# Mutating a nanobody against a bacterial fimbrial protein

The target was a bacterial fimbrial protein, a component of the hair-like fibres on the cell surface.

Target sequence: MNAMRKLNLAVCAVALSVISSTSYAAAGGTVTFNGKLIADTCQVDTASENITVTLPTLSIQSLAVAEAQDGSKDFEIKVLDCPATLTQVGAHFNAIDSSGVNPATGNLVNKAPTDAAGNVEVRLYNVDDSSQIRVGSTGNMVNIVKVGATPGTANLTYAGGYYATDATTPGEVNAKVEYVLAYN

Starting nanobody, 122 residues: QVQLQESGGGLVQAGGSLRLSCAVSGSLSDLSGVGWYRQAPGKQREFVASITSYGITGYRDSVKGRFTISRDNAKNTVYLQMNSLKPEDTAVYYCNANREYGEDYLIPVNYWGQGTQVTVSS

Predicted starting complex, target first:
Amino acid sequence: MNAMRKLNLAVCAVALSVISSTSYAAAGGTVTFNGKLIADTCQVDTASENITVTLPTLSIQSLAVAEAQDGSKDFEIKVLDCPATLTQVGAHFNAIDSSGVNPATGNLVNKAPTDAAGNVEVRLYNVDDSSQIRVGSTGNMVNIVKVGATPGTANLTYAGGYYATDATTPGEVNAKVEYVLAYN
Amino acid sequence: QVQLQESGGGLVQAGGSLRLSCAVSGSLSDLSGVGWYRQAPGKQREFVASITSYGITGYRDSVKGRFTISRDNAKNTVYLQMNSLKPEDTAVYYCNANREYGEDYLIPVNYWGQGTQVTVSS
Repeated sequence: MNAMRKLNLAVCAVALSVISSTSYAAAGGTVTFNGKLIADTCQVDTASENITVTLPTLSIQSLAVAEAQDGSKDFEIKVLDCPATLTQVGAHFNAIDSSGVNPATGNLVNKAPTDAAGNVEVRLYNVDDSSQIRVGSTGNMVNIVKVGATPGTANLTYAGGYYATDATTPGEVNAKVEYVLAYN
Repeated sequence: QVQLQESGGGLVQAGGSLRLSCAVSGSLSDLSGVGWYRQAPGKQREFVASITSYGITGYRDSVKGRFTISRDNAKNTVYLQMNSLKPEDTAVYYCNANREYGEDYLIPVNYWGQGTQVTVSS
């Protein structure tokens, strides 16, 4: 990881030694480096790069007291082109910034820019067992499906839903999380 | 028109178990979520558990691991299995159901049952 940084240092310094318009007859040439780095990882389908989940519109009576949870909606992350060496994959969810997560609950903070609903957060869930995915952790893994010599694929299914920190007040709910693929 | 009818409450000794049922008149699959709330005398109503149409369950922390919510769409019934009951679980338990807001203003979006008493003796 640091080795590539150390290999790049010499070429840029040469330009600083040029002094005035003495013609530098070029007794030199160029060296072109071509190469390729490949990932040891699955790829995310383009439709899964930016997922929008619309939670159901609910009455605040559904979320009238602390710890109330309702209004979940699943979403899928389609994973493809998995190398043969990988067997399981999941999504690791990260806060986009520190203000987007409540560390006490592990939930996403409502960041609606106007008319924000009060006392409500978005909780992430593993769909298979309804366990919470705390922001900053990895959701449950699934097995990568491999058929013959074809690249492996997987569908990750998670959910988000409303979580009340107290009696909710009406308004908009908007929360955002980023994810990266994680492997065993 | 959705109606909720709770059953299965009663008196039980600490450490015992009860199973509450919430029968939904109409299609359970049309509701966004069904849950249980409880209220003891002189206390505020508190959330117990919920299950959404996607099968996601949620629990208040004090009952997690002891209580299990489940649904049977064919019977239009939601169950709350309560194990390892404690005296502090004594309350009237209410079923609550929610419909996603729609275009028809005349269809209610939140429904409550009448409640069923659970009493846990020491």

The site ran mainly from Pro56 to Asp74 of the target, through loops, a short helix and strands, and extended to Tyr125, Val127, Ser130 and Ala159. The nanobody met it with CDR2, CDR3 and several framework residues.

Structures and outcomes alike were computed, not measured in an assay. Numbering is sequential along each chain and follows no antibody scheme. Each trial mutated the working design, meaning the best binder up to that point.

## Trial 1: N110G

Asn110 in CDR3 rested against the target's Gln61. With N110G in place, the target was predicted to be engaged less well than by the starting design, which was kept. Gly110 made no lasting contact, so removing the side chain probably cost useful packing against the target's helix.

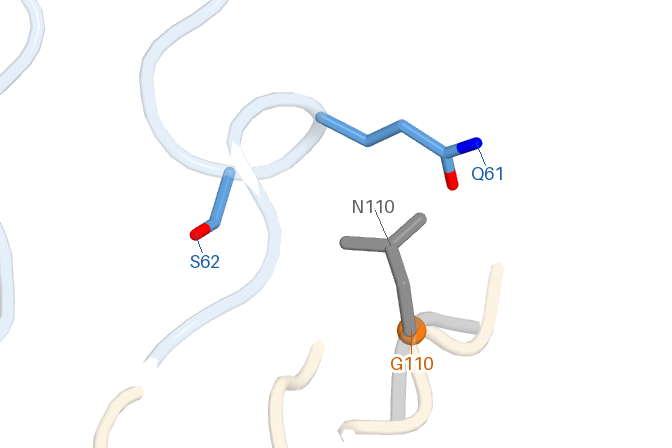
N110G, with the old side chain in gray, the new residue in orange and the target's Gln61 and Ser62 in blue. Throughout, dashed lines are the polar contacts of just the one model drawn; the discussion ignores those that don't recur across predictions.

## Trial 2: T52N/I56Q

In CDR2, Thr52 lay against the target's Asp70 and Ser72 and hydrogen-bonded to the latter, while Ile56 nestled among the target's Ser72, Tyr125, Val127 and Ala159. T52N/I56Q was expected to weaken the complex greatly and was dropped. The variant could not be placed reliably on the target. A polar glutamine may have suited the largely hydrophobic patch poorly, though neither mutation was tested alone.

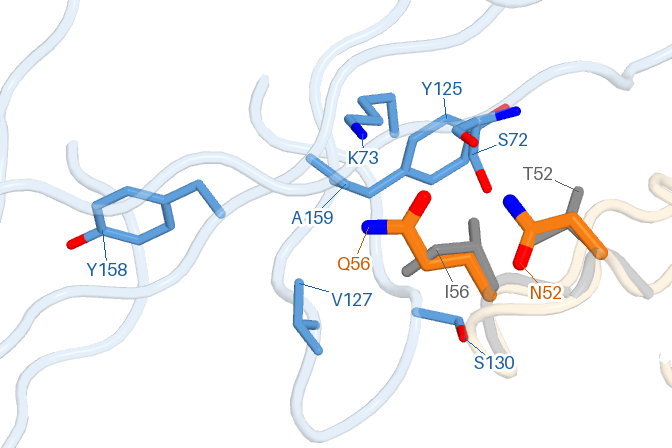
T52N/I56Q laid onto the earlier pose, near the target's Ser72, Tyr125, Val127 and Ala159.

## Trial 3: G33S/G58Y

Gly33 in CDR1 grazed the target's Asp70, and Gly58 in CDR2 grazed its Gln69. Following G33S/G58Y, the complex showed severely impaired binding in the prediction, and the working design stood. No trustworthy arrangement of the chains emerged. The tyrosine ring may have been too bulky for the space at position 58, but the pair left that unproven.

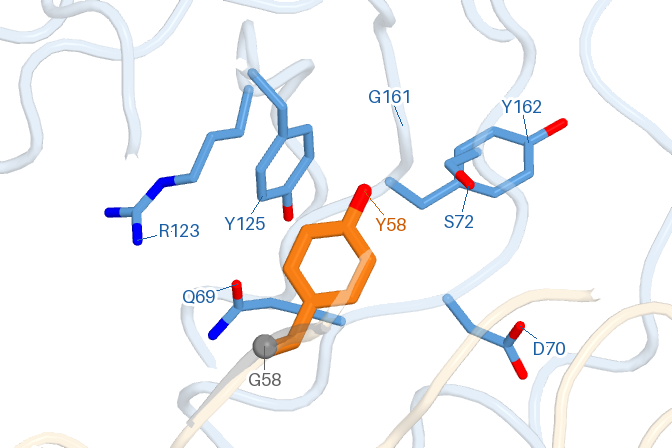
G58Y laid onto the earlier pose, among the target's Gln69, Asp70, Arg123 and Tyr125.

## Trial 4: Y54K/R99S

Tyr54 in CDR2 hydrogen-bonded to the target's Lys73 and leaned on both it and Asp74. Arg99 in CDR3 only brushed the target's Leu58. The computed verdict on Y54K/R99S was a large loss, and it was discarded.

Lys54 just reached the target's Ser72, and Ser99 still brushed its Leu58. A positive charge near the target's Lys73 may have been unfavorable, or the binder's Arg99 may have helped shape CDR3.

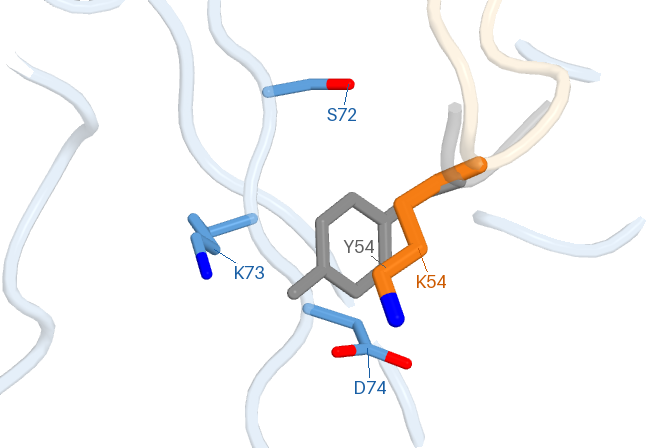
Y54K beside the target's Ser72, Lys73 and Asp74.

## Trial 5: Y54S

The binder's Tyr54, in contact with the target's Lys73 and Asp74, was next mutated alone. The binder with Y54S was predicted to bind more avidly, and it became the working design.

Ser54 hydrogen-bonded to both the backbone and the side chain of the target's Ser72. The ring was therefore dispensable, and a short hydroxyl side chain seemed better matched to the nearby polar groups.

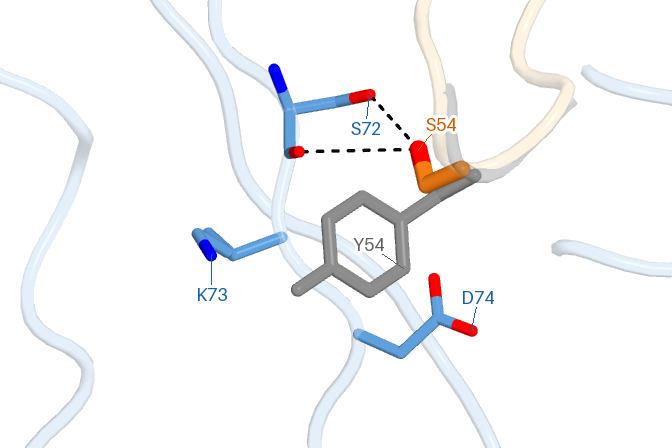
Y54S beside the target's Ser72, Lys73 and Asp74.

## Trial 6: T57P/G58L

Thr57 in CDR2 used both backbone and side chain to hydrogen-bond to the target's Ser130, and neighboring Gly58 skimmed the target's Gln69. T57P/G58L was estimated to diminish binding sharply and was not kept. The model settled on no dependable binding geometry. Proline lacks an amide hydrogen and restricts the backbone, while leucine adds bulk, so either could have unseated CDR2.

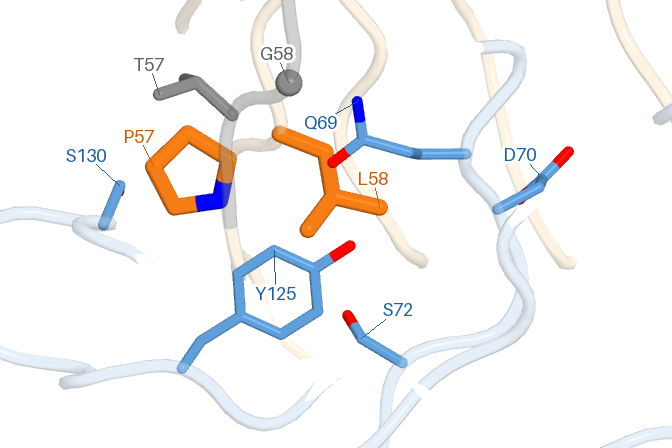
T57P/G58L with the target's Gln69, Tyr125 and Ser130.

## Trial 7: S54T/Y101D

The binder's Ser54 was bonded to the target's Ser72. Tyr101 in CDR3 paired backbone to backbone with the target's Thr57 and lay along its Thr57, Leu58 and Ser59. With S54T/Y101D in place, modelled engagement was worse than for the working design, which stayed.

Thr54 kept the bond to the side chain of the target's Ser72 but not to its backbone. Asp101 made no steady contact, and the binder's Arg60 stopped packing against the target's Glu67. A short, charged aspartate was probably a poor substitute for the ring, although the threonine may have contributed.

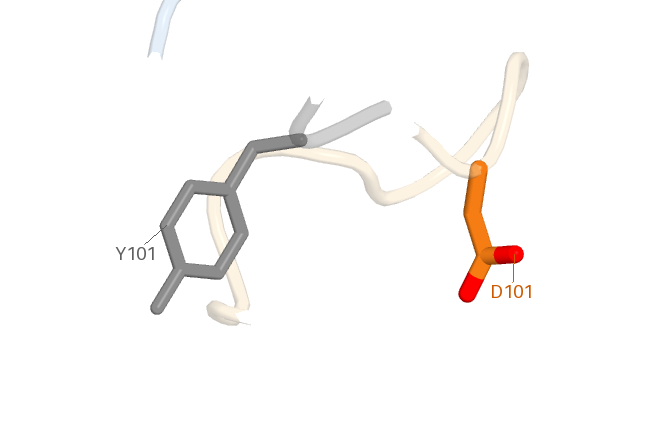
Y101D, with the old binder laid onto the new pose and no target residue close enough to draw.

## Trial 8: E100L/N110L

In CDR3, Glu100 sat against the target's Pro56, while Asn110 touched the target's Gln61 and hydrogen-bonded to its Ser62. E100L/N110L was expected to weaken the complex substantially and was set aside.

Leu100 hardly reached the proline, and Leu110 kept its packing without the hydrogen bond. The binder shifted, losing the bond from its Ser54 to the target's Ser72 side chain and the packing of its Arg60 and Asn98. Polar side chains appeared to suit this edge better, though the two effects were not separated.

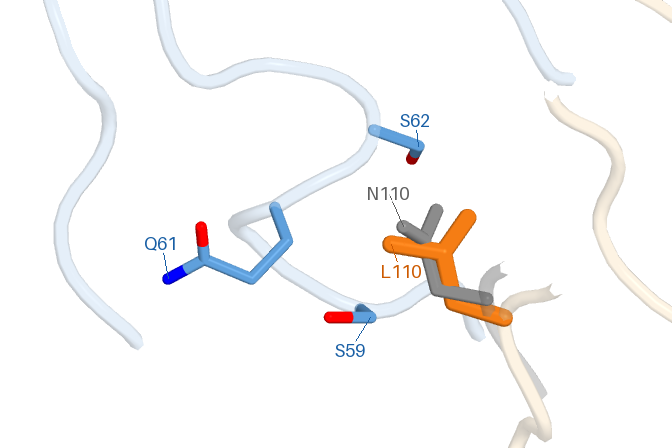
N110L beside the target's Ser59, Gln61 and Ser62.

## Trial 9: S32A/N98G

Ser32 in CDR1 lightly touched the target's Leu58 and Asp70. Asn98 in CDR3 pressed against the target's Ser62 and hydrogen-bonded to its Asp70. Following S32A/N98G, predicted binding was greatly impaired, and the pair was dropped. The binder's placement was too uncertain to read contacts from. Stripping polar groups from around the target's Asp70 was a plausible cause.

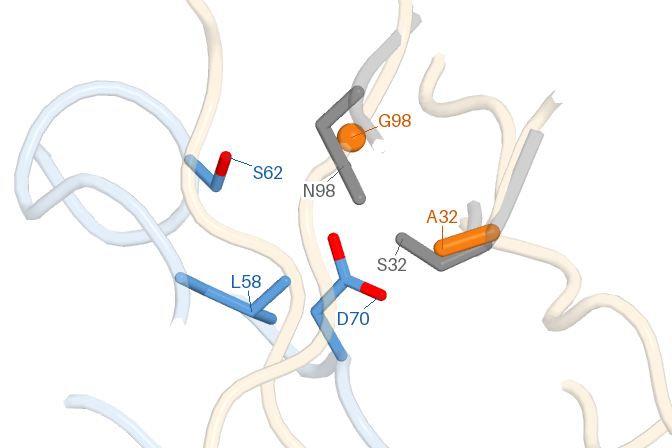
S32A/N98G laid onto the earlier pose, near the target's Leu58, Ser62 and Asp70.

## Trial 10: Y105P/V109L

In CDR3, Tyr105 had no persistent contact and Val109 just reached the target's Ser59. The computed verdict on Y105P/V109L was roughly neutral, so the working design stayed.

Pro105 also remained clear of the target. Leu109 settled against the target's Ser59, while the binder's Tyr101 lost its packing against that serine and the adjacent Leu58. One contact may simply have replaced another.

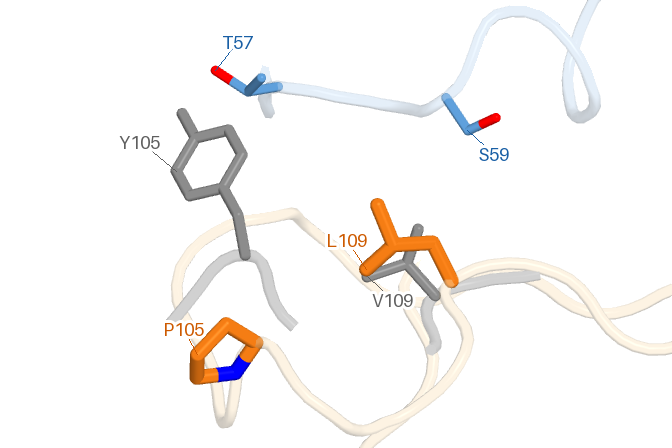
Y105P/V109L with the target's Thr57 and Ser59.

## Trial 11: S54R/R99K

The binder's Ser54 hydrogen-bonded to the target's Ser72, and Arg99 in CDR3 grazed the target's Thr57 and Leu58. The binder with S54R/R99K was predicted to bind far less avidly and was discarded.

Arg54 traded the serine's bonds for packing and a salt bridge with the target's Asp74, while Lys99 kept the same faint contacts. As in trial 4, a long cation at position 54 coincided with the loss of Arg99, so either could have been responsible.

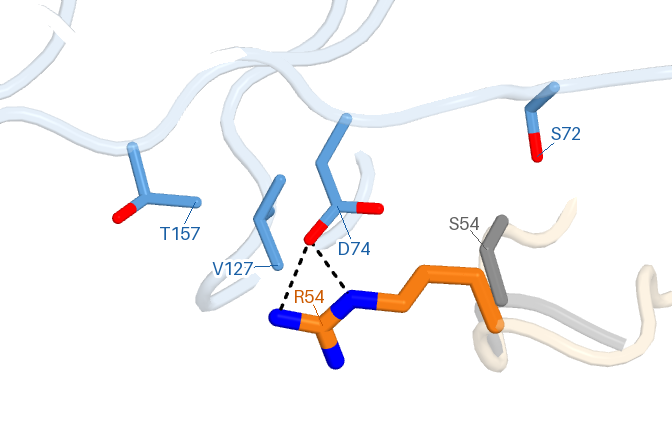
S54R with the target's Ser72, Asp74, Val127 and Thr157.

## Trial 12: G33P

Gly33 in CDR1 lay just within reach of the target's Asp70. The model estimated that G33P diminished binding severely, and the glycine stayed. No reliable complex was obtained. Proline's rigid, nonpolar ring may have distorted CDR1 or crowded the aspartate without offering it a hydrogen bond.

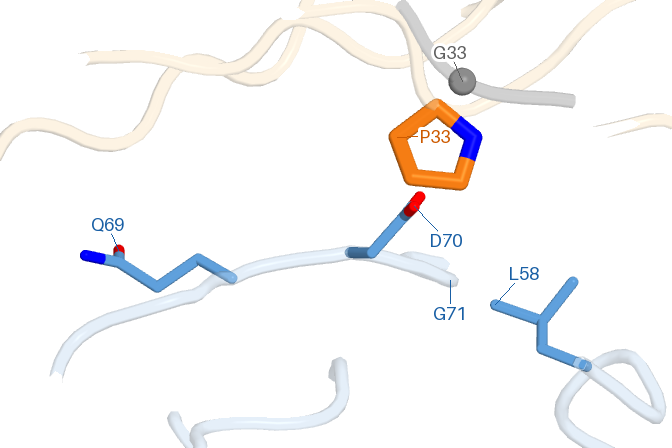
G33P laid onto the earlier pose, near the target's Leu58, Gln69, Asp70 and Gly71.

## Trial 13: G33S/T57A

The binder's Gly33 grazed the target's Asp70, and Thr57 in CDR2 hydrogen-bonded to the target's Ser130. With G33S/T57A in place, the target was predicted to be engaged better, and both mutations joined Y54S in the working design.

The binder's Ser33 and Ser32 now both hydrogen-bonded to the target's Asp70. Asn98 in CDR3 switched its bond from that aspartate to the target's Ser62, whose backbone lost its bond to framework Tyr37. Ala57 kept only the backbone bond to the target's Ser130.

Hydroxyls suit a carboxylate, so the new CDR1 bonds were a likely source of the gain, though neither mutation was isolated. The result also pointed to G58Y as the probable problem in trial 3.

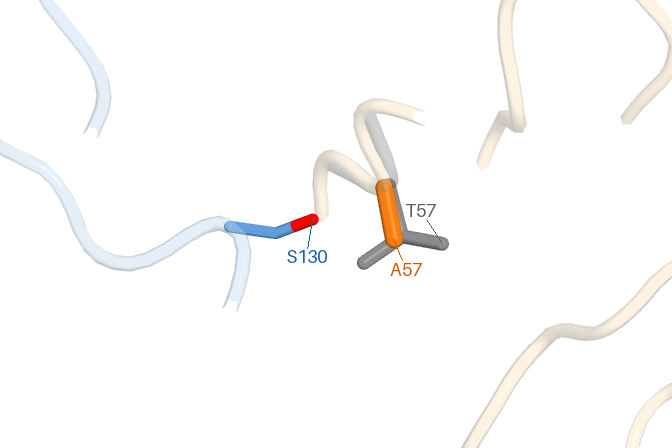
T57A beside the target's Ser130.

## Trial 14: Y59H

Tyr59 in CDR2 hydrogen-bonded through its backbone to the target's Gln69. Y59H was expected to leave the complex essentially unchanged and was not adopted. His59 made the same bond, which presumably depended little on the side chain.

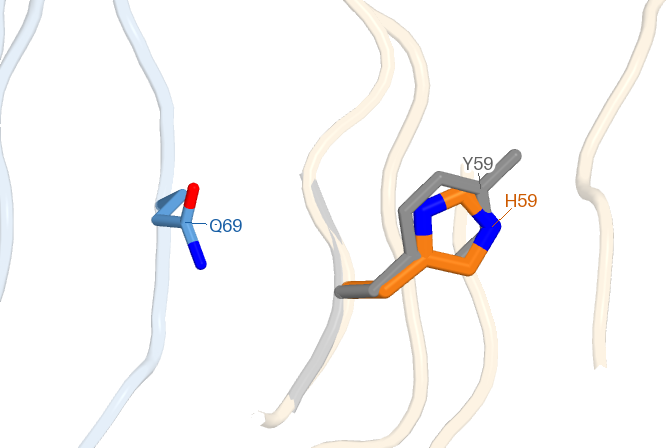
Y59H beside the target's Gln69.

## Trial 15: S50N

Ser50 in CDR2 hydrogen-bonded to the backbone of the target's Gln69. Following S50N, modelled binding was about the same, and the serine was retained. Asn50 preserved the bond, suggesting that either small polar residue could serve.

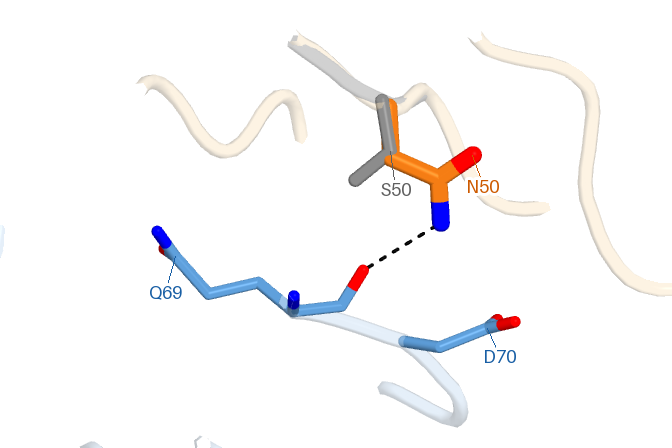
S50N beside the target's Gln69 and Asp70.

## Trial 16: Y101I

Tyr101 in CDR3 rested on the target's Thr57 and shared a backbone hydrogen bond with it. The predicted verdict on Y101I was about neutral, and it was not carried forward.

Ile101 kept both interactions and also reached the target's Leu58 and Ser59, while the binder's Lys64 came near the like-charged Arg123 of the target. Hydrophobic bulk seemed sufficient at position 101, even without a ring.

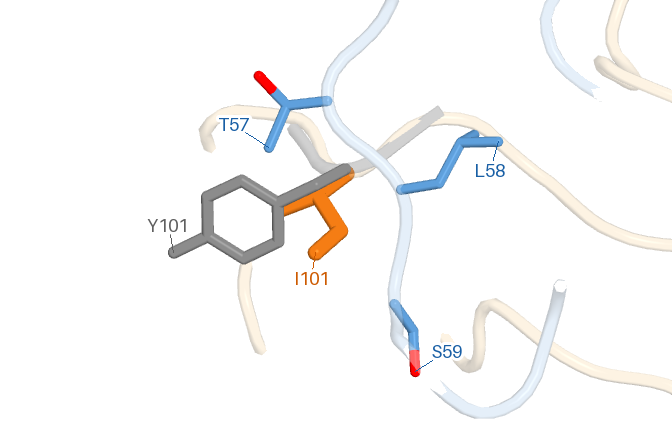
Y101I along the target's Thr57, Leu58 and Ser59.

## The final design: G33S/Y54S/T57A

The best design overall came from trial 13. It was predicted to bind far better than the starting nanobody, and its interface was modelled with confidence.

Final sequence: QVQLQESGGGLVQAGGSLRLSCAVSGSLSDLSSVGWYRQAPGKQREFVASITSSGIAGYRDSVKGRFTISRDNAKNTVYLQMNSLKPEDTAVYYCNANREYGEDYLIPVNYWGQGTQVTVSS

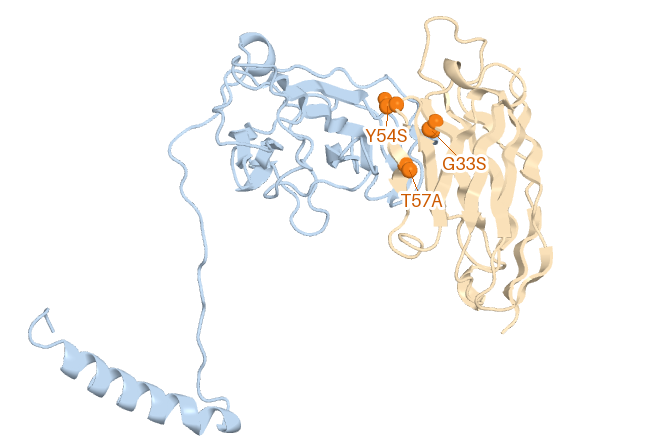
The whole final complex, with the target in pale blue, the binder in pale orange and the G33S/Y54S/T57A side chains as orange spheres.

## What this target wants from a binder

The predictions favored small hydrogen-bonding side chains facing the target's Asp70 and Ser72, supplied by serines at binder positions 32, 33 and 54 and by Thr52. Around them, the binder's Ile56 covered the hydrophobic patch, framework Tyr37 and Phe47 added packing, and Arg60 formed a salt bridge with the target's Glu67. In CDR3, the favored designs kept Asn98 and Asn110 against the target's helix and held tyrosine or isoleucine at position 101. Binder positions 57 and 59 bonded through the backbone and tolerated alanine and histidine respectively, while position 50 accepted serine or asparagine.

The predictions disfavored proline at binder position 33 and glycine at 110. Paired mutations gave less certain warnings against bulk at 58, proline at 57, a polar residue at 56, a long cation at 54, aspartate at 101, leucines at 100 and 110, and replacement of Asn98 or Arg99.